# Side-chain swaps in a nanobody against a Paenibacillus YmaF family protein

The surface that the nanobody covered on this Paenibacillus YmaF family protein was made mostly of strands, with loops alongside. It combined an uncharged stretch of isoleucine, glycine, threonine and proline with tyrosines and charged side chains.

Target sequence: MDKESAMPQQKVREQPAHAHFYRAVTSVSLGHSHILEFYVYPANGDAYDGHQHNYQGHTMVNRGHFHRVIGTTGPAIPLPDGSHIHEVYDRVDDEPFSFQGGYYSTETGIPRHEHTFEGPTGPGIGYWPPGW

Starting nanobody: QVQLQESGGGLVQAGGSLRLSCAASGSIFSINSMGWYRQAPGKQRELVAAINNRGRAFYANSVKGRFTISRDNAANTVYLQMNSLKPEDTAVYYCNVYVITPDLGFEDYWGQGTQVTVSS

Here is the predicted structure of the unmutated complex.
């Protein structure tokens, strides 16, 4: 619970809640790559406060498996139009998984391996994401 | 429960150097991002540097080229080497750590702050 004792008359300095969409193709490892798409978790912040977003998800399936991801973006980078983006630079969990009828488990037929991913998020979206 | 122990602040002449350290201890499943923010009197807290668990560093433009962030994952410690210090670097510096919990949630922790004062 944030009680704003410093500036009680204004909410202008409150940093609006928002998220970003992220899409990348991972690096090639063992002859393949994966598409990775996720929204970062919402955070309060603006283009200038250096805030970061946490993220969690998994790659799309390729070659019968996917990888989990968990991490944190770089800090906000302002854009000239007043919006902002975040740099992402990370790697997937090295354990391969496959989906099995509503469940998933380690894909034991594929060795553990890594893929890296990098690039910017899209700009901030929604102070109040629809359907929340 | 995670505790952060900051050290390395103090008074230094312009052009000088300081090295900040922040060690995380306690019940730690995994540390994701570590970093440093600063706040001068009457100003908004601002990012100085952050480093992710893959070693990628991010810097505020005002410190790029003068400050270097690094981490020792075995010691759960983040460092900030501050060179070519200027009076405008005077601030309380706060360590910030994002922790991944065993249920794959996130928690963030902040240090109590350490004063850096750069005299002209």
């Amino acid at each position: 619970m944030d009680k704003e004792s410093a500036m009680p008359q204004q909410k202008v300095r409150e940093q609006p809640a928002h998220a970003h969409f992220y899409r990348a193709v991972t690096s090639v490892s063992l002859g393949h790559s994966h598409i990775l798409e996720f929204y970062v978790y919402p955070a309060n912040g603006d283009a200038y406060d250096g805030h970061q977003h946490n993220y969690q998800g998994h790659t799309m399936v390729n070659r019968g498996h996917f990888h989990r991801v968990i991490g944190t973006t770089g800090p906000a980078i302002p854009l000239p139009d007043g919006s902002h983006i975040h740099e992402v630079y990370d790697r997937v969990d090295d354990e391969p998984f496959s989906f099995q009828g509503g469940y998933y488990s380690t894909e034991t037929g594929i060795p553990r391996h890594e893929h890296t991913f990098e690039g910017p998020t899209g700009p901030g979206i929604g102070y109040w994401p629809p359907g929340w | 429960q995670v505790q952060l122990q900051e050290s390395g602040g103090g008074l230094v002449q312009a052009g000088g150097s300081l090295r900040l350290s922040c060690a995380a201890s306690g019940s730690i499943f995994s540390i994701n991002s570590m970093g440093w923010y600063r706040q001068a009197p009457g100003k908004q807290r601002e990012l100085v540097a952050a480093i992710n668990n893959r070693g990628r560093a991010f810097y505020a433009n005002s410190v790029k080229g003068r400050f270097t962030i690094s981490r020792d994952n075995a010691a759960n410690t983040v460092y900030l080497q501050m060179n070519s210090l200027k009076p405008e670097d005077t601030a309380v510096y706060y360590c910030n750590v994002y922790v991944i919990t065993p249920d794959l949630g996130f928690e963030d922790y902040w240090g109590q702050g350490t004063q850096v004062t750069v005299s002209s």

Residues are numbered sequentially along each chain, not by an antibody scheme. All structures and binding effects here were computed, not observed. Each variant was built from the best design so far, called the template.

## R56F

Binder Arg56, in CDR2, formed a salt bridge with target Glu87 and lay against target Tyr89. Swapping it for phenylalanine was predicted to be strongly unfavorable. The variant could not be placed reliably on the target, perhaps because a neutral ring cannot replace a charge pair.

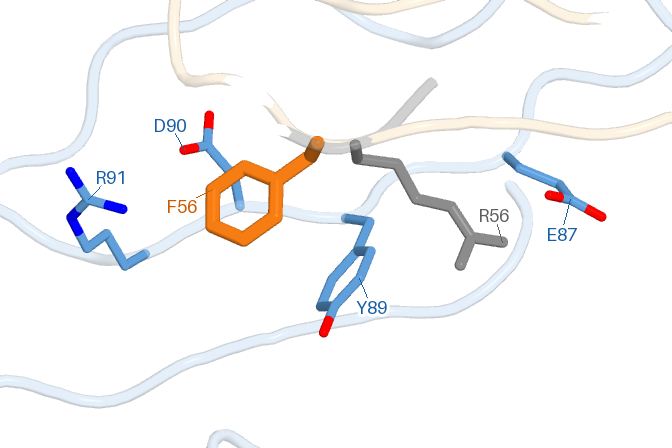
R56F near target Glu87, Tyr89, Asp90 and Arg91, with the old side chain gray, the new one orange and target residues blue. The close-ups each come from a single predicted structure, whose polar contacts are dashed; a bond that most other predictions lack is treated as absent in the text.

## N32Y and R54D

Binder Asn32, in CDR1, hydrogen-bonded to target Thr72 and the Gly71 backbone. Binder Arg54, in CDR2, paired with target Asp90 but sat near the like charge of target Arg91. With tyrosine and aspartate in their places, predicted affinity was far lower than the template's. No dependable pose emerged, and neither swap could be blamed alone.

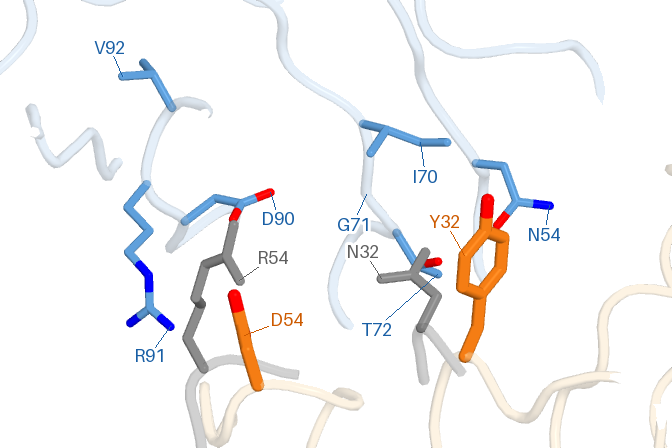
N32Y and R54D among target residues including Gly71, Thr72, Asp90 and Arg91.

## R56N

Asparagine replaced binder Arg56, the partner of target Glu87 and Tyr89. The computed verdict was a large loss, with no trustworthy pose. Since aromatic and small polar replacements both fared badly, arginine's charge and reach probably mattered.

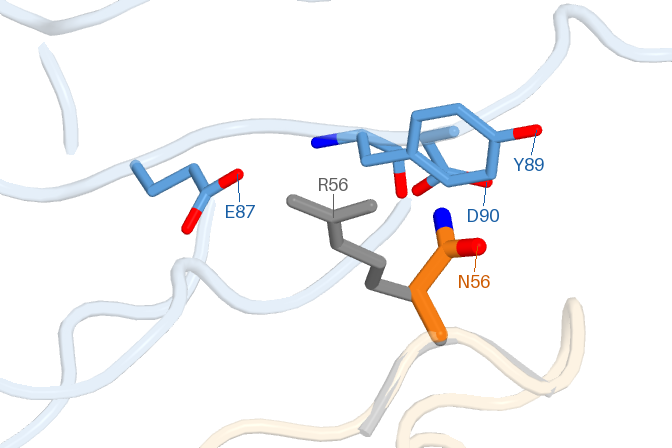
R56N overlaid on the earlier pose, beside target Glu87, Tyr89 and Asp90.

## N32H and R54L

Histidine replaced binder Asn32 at target Gly71 and Thr72, while leucine replaced binder Arg54 at target Asp90 and Arg91. The pair was predicted to be highly favorable, and this variant became the template.

The pose shifted. Binder His32 rested on target Gly71 and Thr72, hydrogen-bonding to the Thr72 backbone and to Asp90. Binder Leu54 covered target Tyr89, Asp90 and Arg91, and binder Tyr98 gained contact with target Thr72. Histidine may have taken over as Asp90's partner while leucine removed the repulsion from Arg91, but their contributions were not separated.

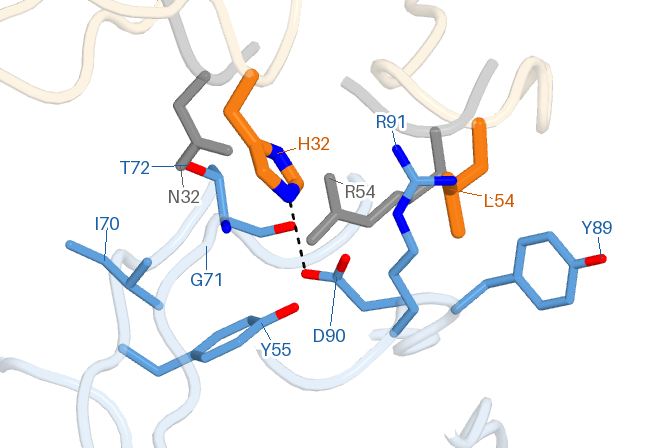
N32H and R54L with target residues including Gly71, Thr72, Tyr89, Asp90 and Arg91.

## I28T

Binder Ile28, in CDR1, had no lasting contact with the target. With threonine there, modelled affinity fell far below the template's. Thr28 made no lasting contact either. Binder Phe106 gained contact with target Gly71, but binder His32 lost its hydrogen bond to the target Thr72 backbone, and binder Ser33 lost one to target Gln52. Isoleucine may therefore have supported the shape of CDR1.

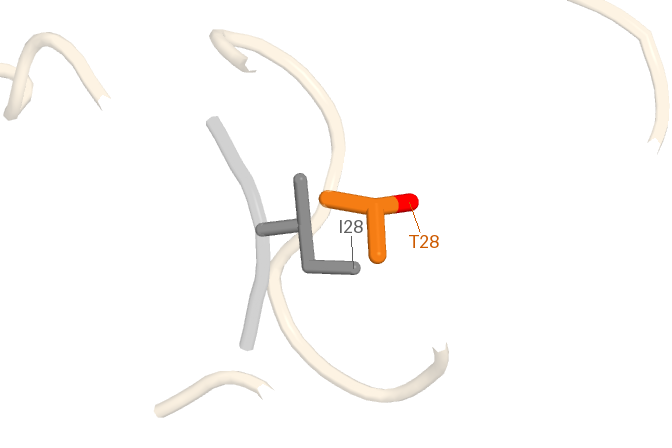
I28T, with no target residue near enough to draw.

## L54I, F58N and F106Y

In the template, Leu54 touched target Tyr89, Asp90 and Arg91. Binder Phe58, in CDR2, covered target Gly74, Pro75 and Glu87, and binder Phe106, in CDR3, met target Tyr41, Asn54, Tyr55 and Ile70. Swapping all three was computed as a heavy loss. No reliable pose remained to show which change was responsible.

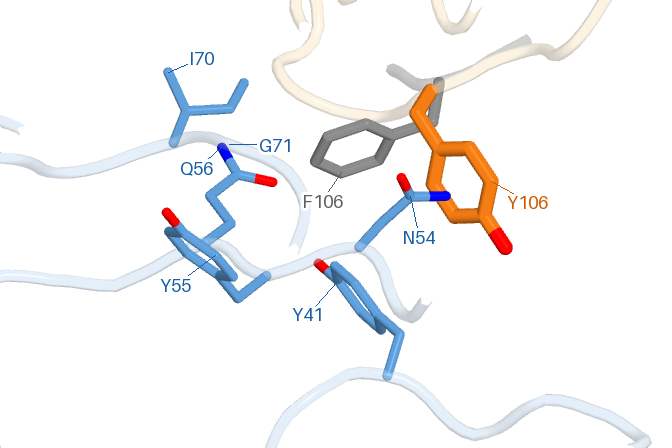
F106Y overlaid on the earlier pose, near target Tyr41, Asn54, Tyr55 and Ile70.

## L54S

Only binder Leu54 changed here, at its site against target Tyr89, Asp90 and Arg91. Serine was predicted to be very unfavorable, and the binding geometry became uncertain. Serine also avoids repelling Arg91, so neutrality seemed insufficient: leucine's nonpolar bulk probably contributed too.

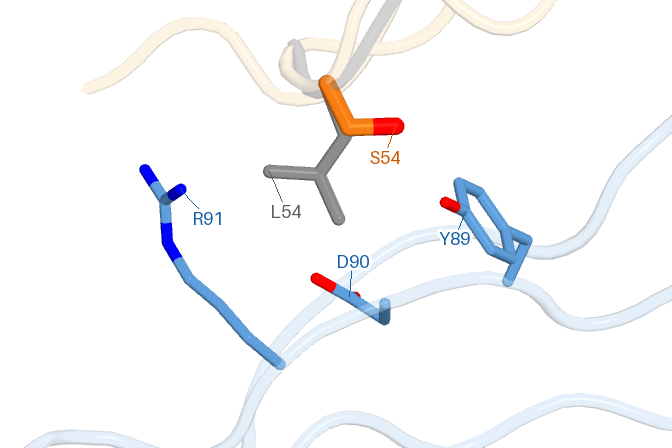
L54S overlaid on the earlier pose, beside target Tyr89, Asp90 and Arg91.

## H32Y and L54K

Binder His32 linked target Thr72 and Asp90, while binder Leu54 lay across target Tyr89 to Arg91. With tyrosine and lysine, expected affinity was much lower than the template's, and no convincing pose was found. Tyrosine may have been too large to reproduce histidine's bonds, and lysine may have repelled target Arg91.

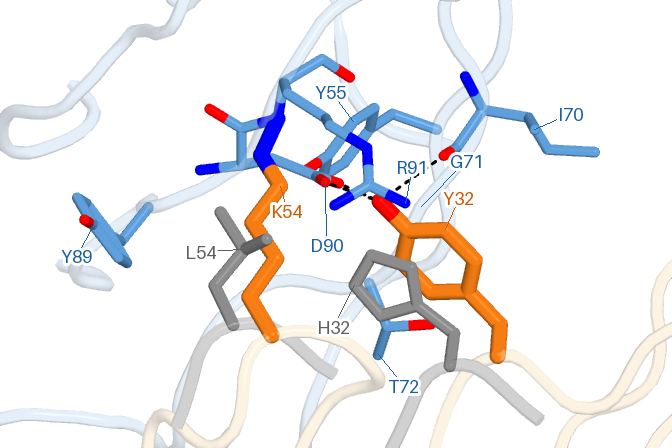
H32Y and L54K near target Gly71, Thr72, Tyr89, Asp90 and Arg91.

## L54R, R56F and F106L

Binder Leu54 and Arg56 both touched target Tyr89, with Arg56 now bridging to target Glu87 and Glu118. Binder Phe106 occupied the patch around target Tyr41 and Ile70. The predicted verdict on the three swaps was a large loss.

In a shifted pose, binder Arg54 paired with target Glu114, binder Phe56 lay on target Tyr89 and Asp90, and binder Leu106 no longer reached target Tyr41 or Tyr55. Binder His32 also let go of target Thr72. The new salt bridge apparently could not offset what was given up.

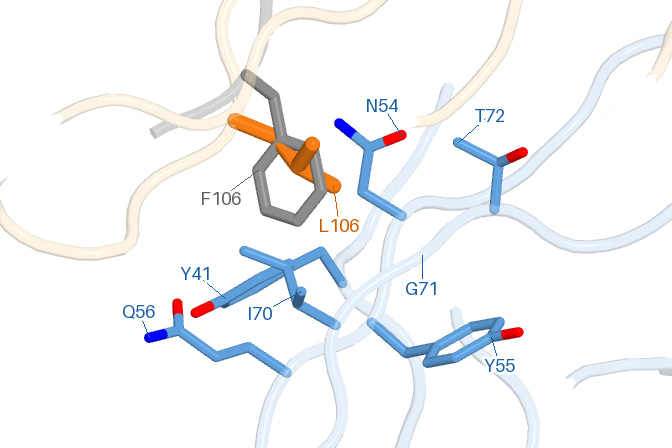
F106L among target residues including Tyr41, Asn54, Tyr55, Ile70 and Gly71.

## F58Y

Binder Phe58 lay over target Gly74, Pro75 and Glu87. Adding a hydroxyl to its ring was predicted to be favorable, and Tyr58 joined the template. It touched the same residues, so the contacts did not explain the gain, although a polar ring edge might suit the neighboring glutamate.

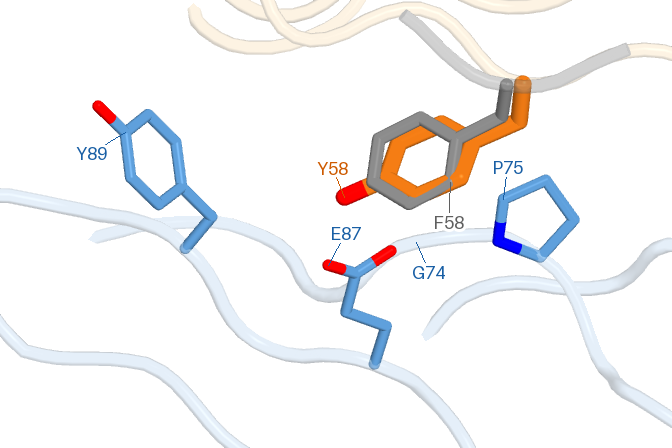
F58Y beside target Gly74, Pro75, Glu87 and Tyr89.

## F29D, P102R and L104E

Binder Phe29 in CDR1 and Pro102 in CDR3 had no persistent target contacts, while Leu104 in CDR3 touched target Ile70. With all three swapped, predicted affinity was higher, and the variant became the template.

Binder Asp29 and Arg102 found no steady partners. Binder Glu104 still touched target Ile70, adding a hydrogen bond to target Gln56 and a salt bridge to target Arg68. Elsewhere, binder Gln44 met target Arg13, and binder Arg56 lost its bridge to target Glu87 but kept the one to Glu118. Glu104 offered the likeliest explanation, though it was never tested alone.

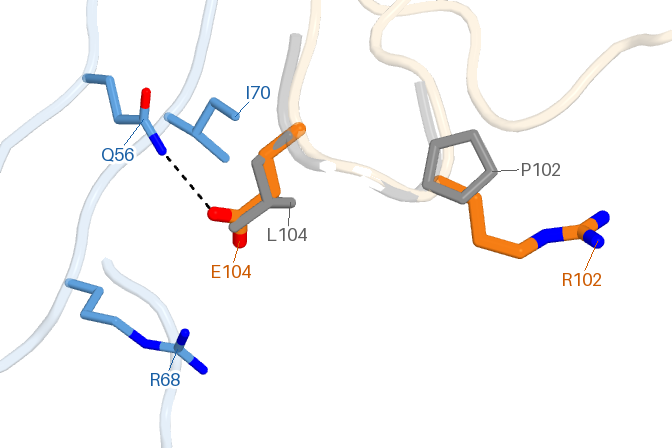
L104E and P102R with target Gln56, Arg68 and Ile70.

## L54F, Y58L and I100M

Binder Leu54 covered target Tyr89 to Arg91, binder Tyr58 covered the patch around target Pro75, and binder Ile100, in CDR3, touched target Ile70. Exchanging them gave a large computed loss and no credible pose. All three replacements were hydrophobic, suggesting that shape mattered at one or more of these sites.

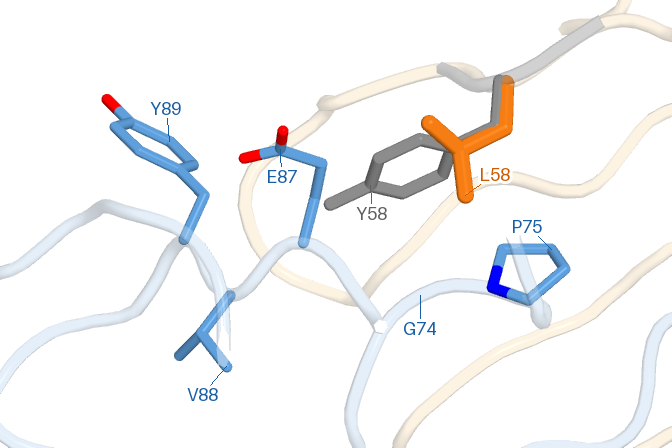
Y58L overlaid on the earlier pose, near target Gly74, Pro75, Glu87 and Tyr89.

## L54R and Y98N

This variant changed binder Leu54, at target Tyr89 to Arg91, and binder Tyr98, a CDR3 residue resting on target Gln52 and Thr72. The combination was predicted to be unfavorable.

Binder Arg54 kept leucine's neighbors, but binder Asn98 only grazed tyrosine's. Binder His32 lost its bond to the target Thr72 backbone, binder Ala50 left target Pro75, and binder Arg56 switched from target Glu118 to Glu87. Looser packing was a plausible cause, though arginine's charge could also have contributed.

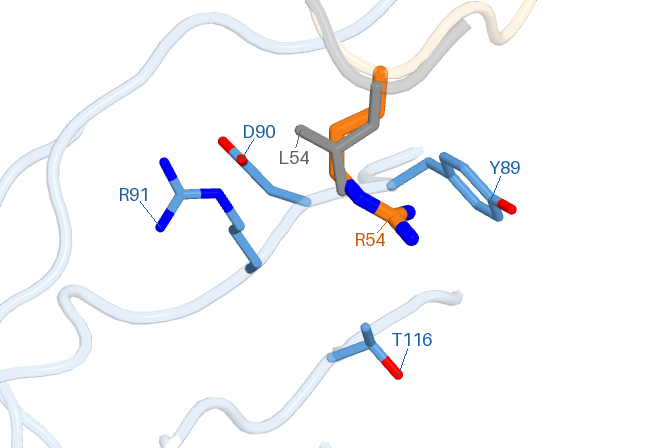
L54R beside target Tyr89, Asp90, Arg91 and Thr116.

## R56Y and Y98R

Binder Arg56 touched target Tyr89 and paired with target Glu118, while binder Tyr98 met target Gln52 and Thr72. After both swaps, modelled affinity was far lower than the template's.

The pose moved. Binder Tyr56 stayed on target Tyr89 without a salt bridge, and binder Arg98 hydrogen-bonded to target Asn54 and Thr72. Other hydrogen bonds appeared, but binder His32 lost target Thr72 and binder Ser33 lost its bond to target Gln52. The original contacts were probably worth more than their replacements.

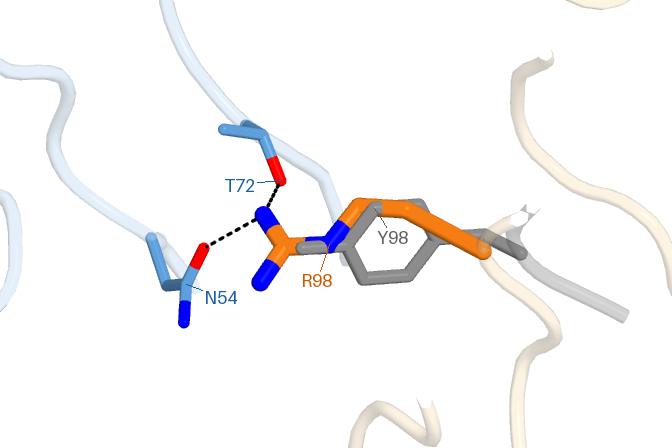
Y98R near target Asn54 and Thr72, with the old binder overlaid on the new pose.

## Y58P

Proline replaced binder Tyr58, which lay over target Gly74, Pro75 and Glu87. The computed verdict was a severe loss, without a reliable pose. Proline removes the aromatic face and may also have distorted the backbone.

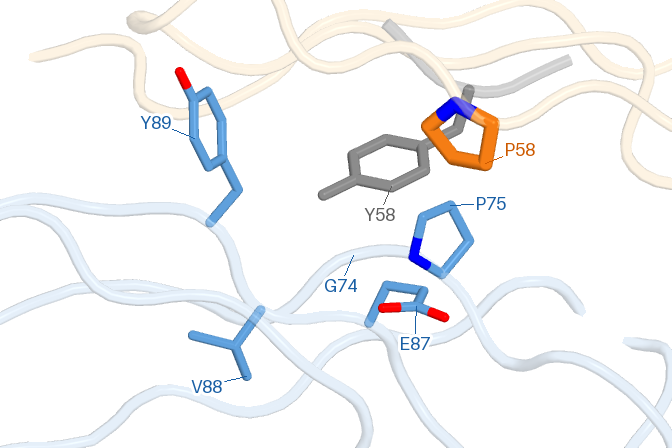
Y58P near target Gly74, Pro75, Glu87, Val88 and Tyr89.

## N32H, R54L, F58Y, F29D, P102R and L104E together

The best design carried these six swaps and was predicted to bind far better than the starting nanobody, with a confidently modelled interface.

Final nanobody: QVQLQESGGGLVQAGGSLRLSCAASGSIDSIHSMGWYRQAPGKQRELVAAINNLGRAYYANSVKGRFTISRDNAANTVYLQMNSLKPEDTAVYYCNVYVITRDEGFEDYWGQGTQVTVSS

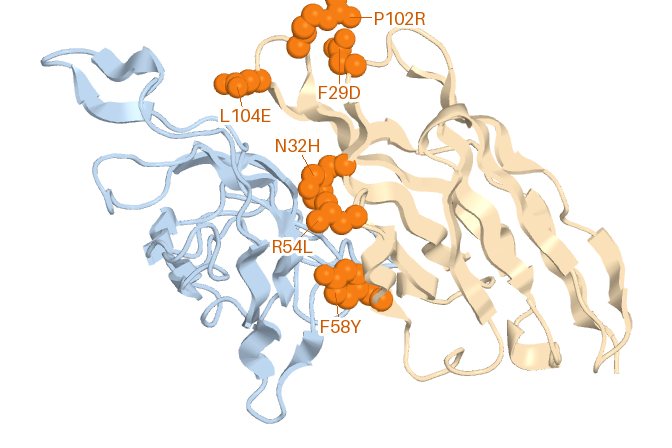
The whole final complex, with the target pale blue, the binder pale orange and side chains that differ from the start as orange spheres.

## What this target wants

The predictions favored histidine at binder position 32, linking target Thr72 and Asp90, together with leucine at 54 against target Tyr89 to Arg91. They favored arginine at binder position 56, within reach of a target glutamate, and an aromatic ring at 58, preferably tyrosine, over target Gly74 and Pro75. In CDR3, the preferred design set Tyr98 on target Gln52 and Thr72, surrounded target Ile70 with binder Ile100 and Phe106, and paired binder Glu104 with target Arg68, although none of these was varied alone.

The predictions disfavored neutral replacements for binder Arg56, serine at 54, proline at 58 and, less conclusively, charged residues at 54. They also favored keeping binder Ile28, which mattered despite having no steady contact with the target.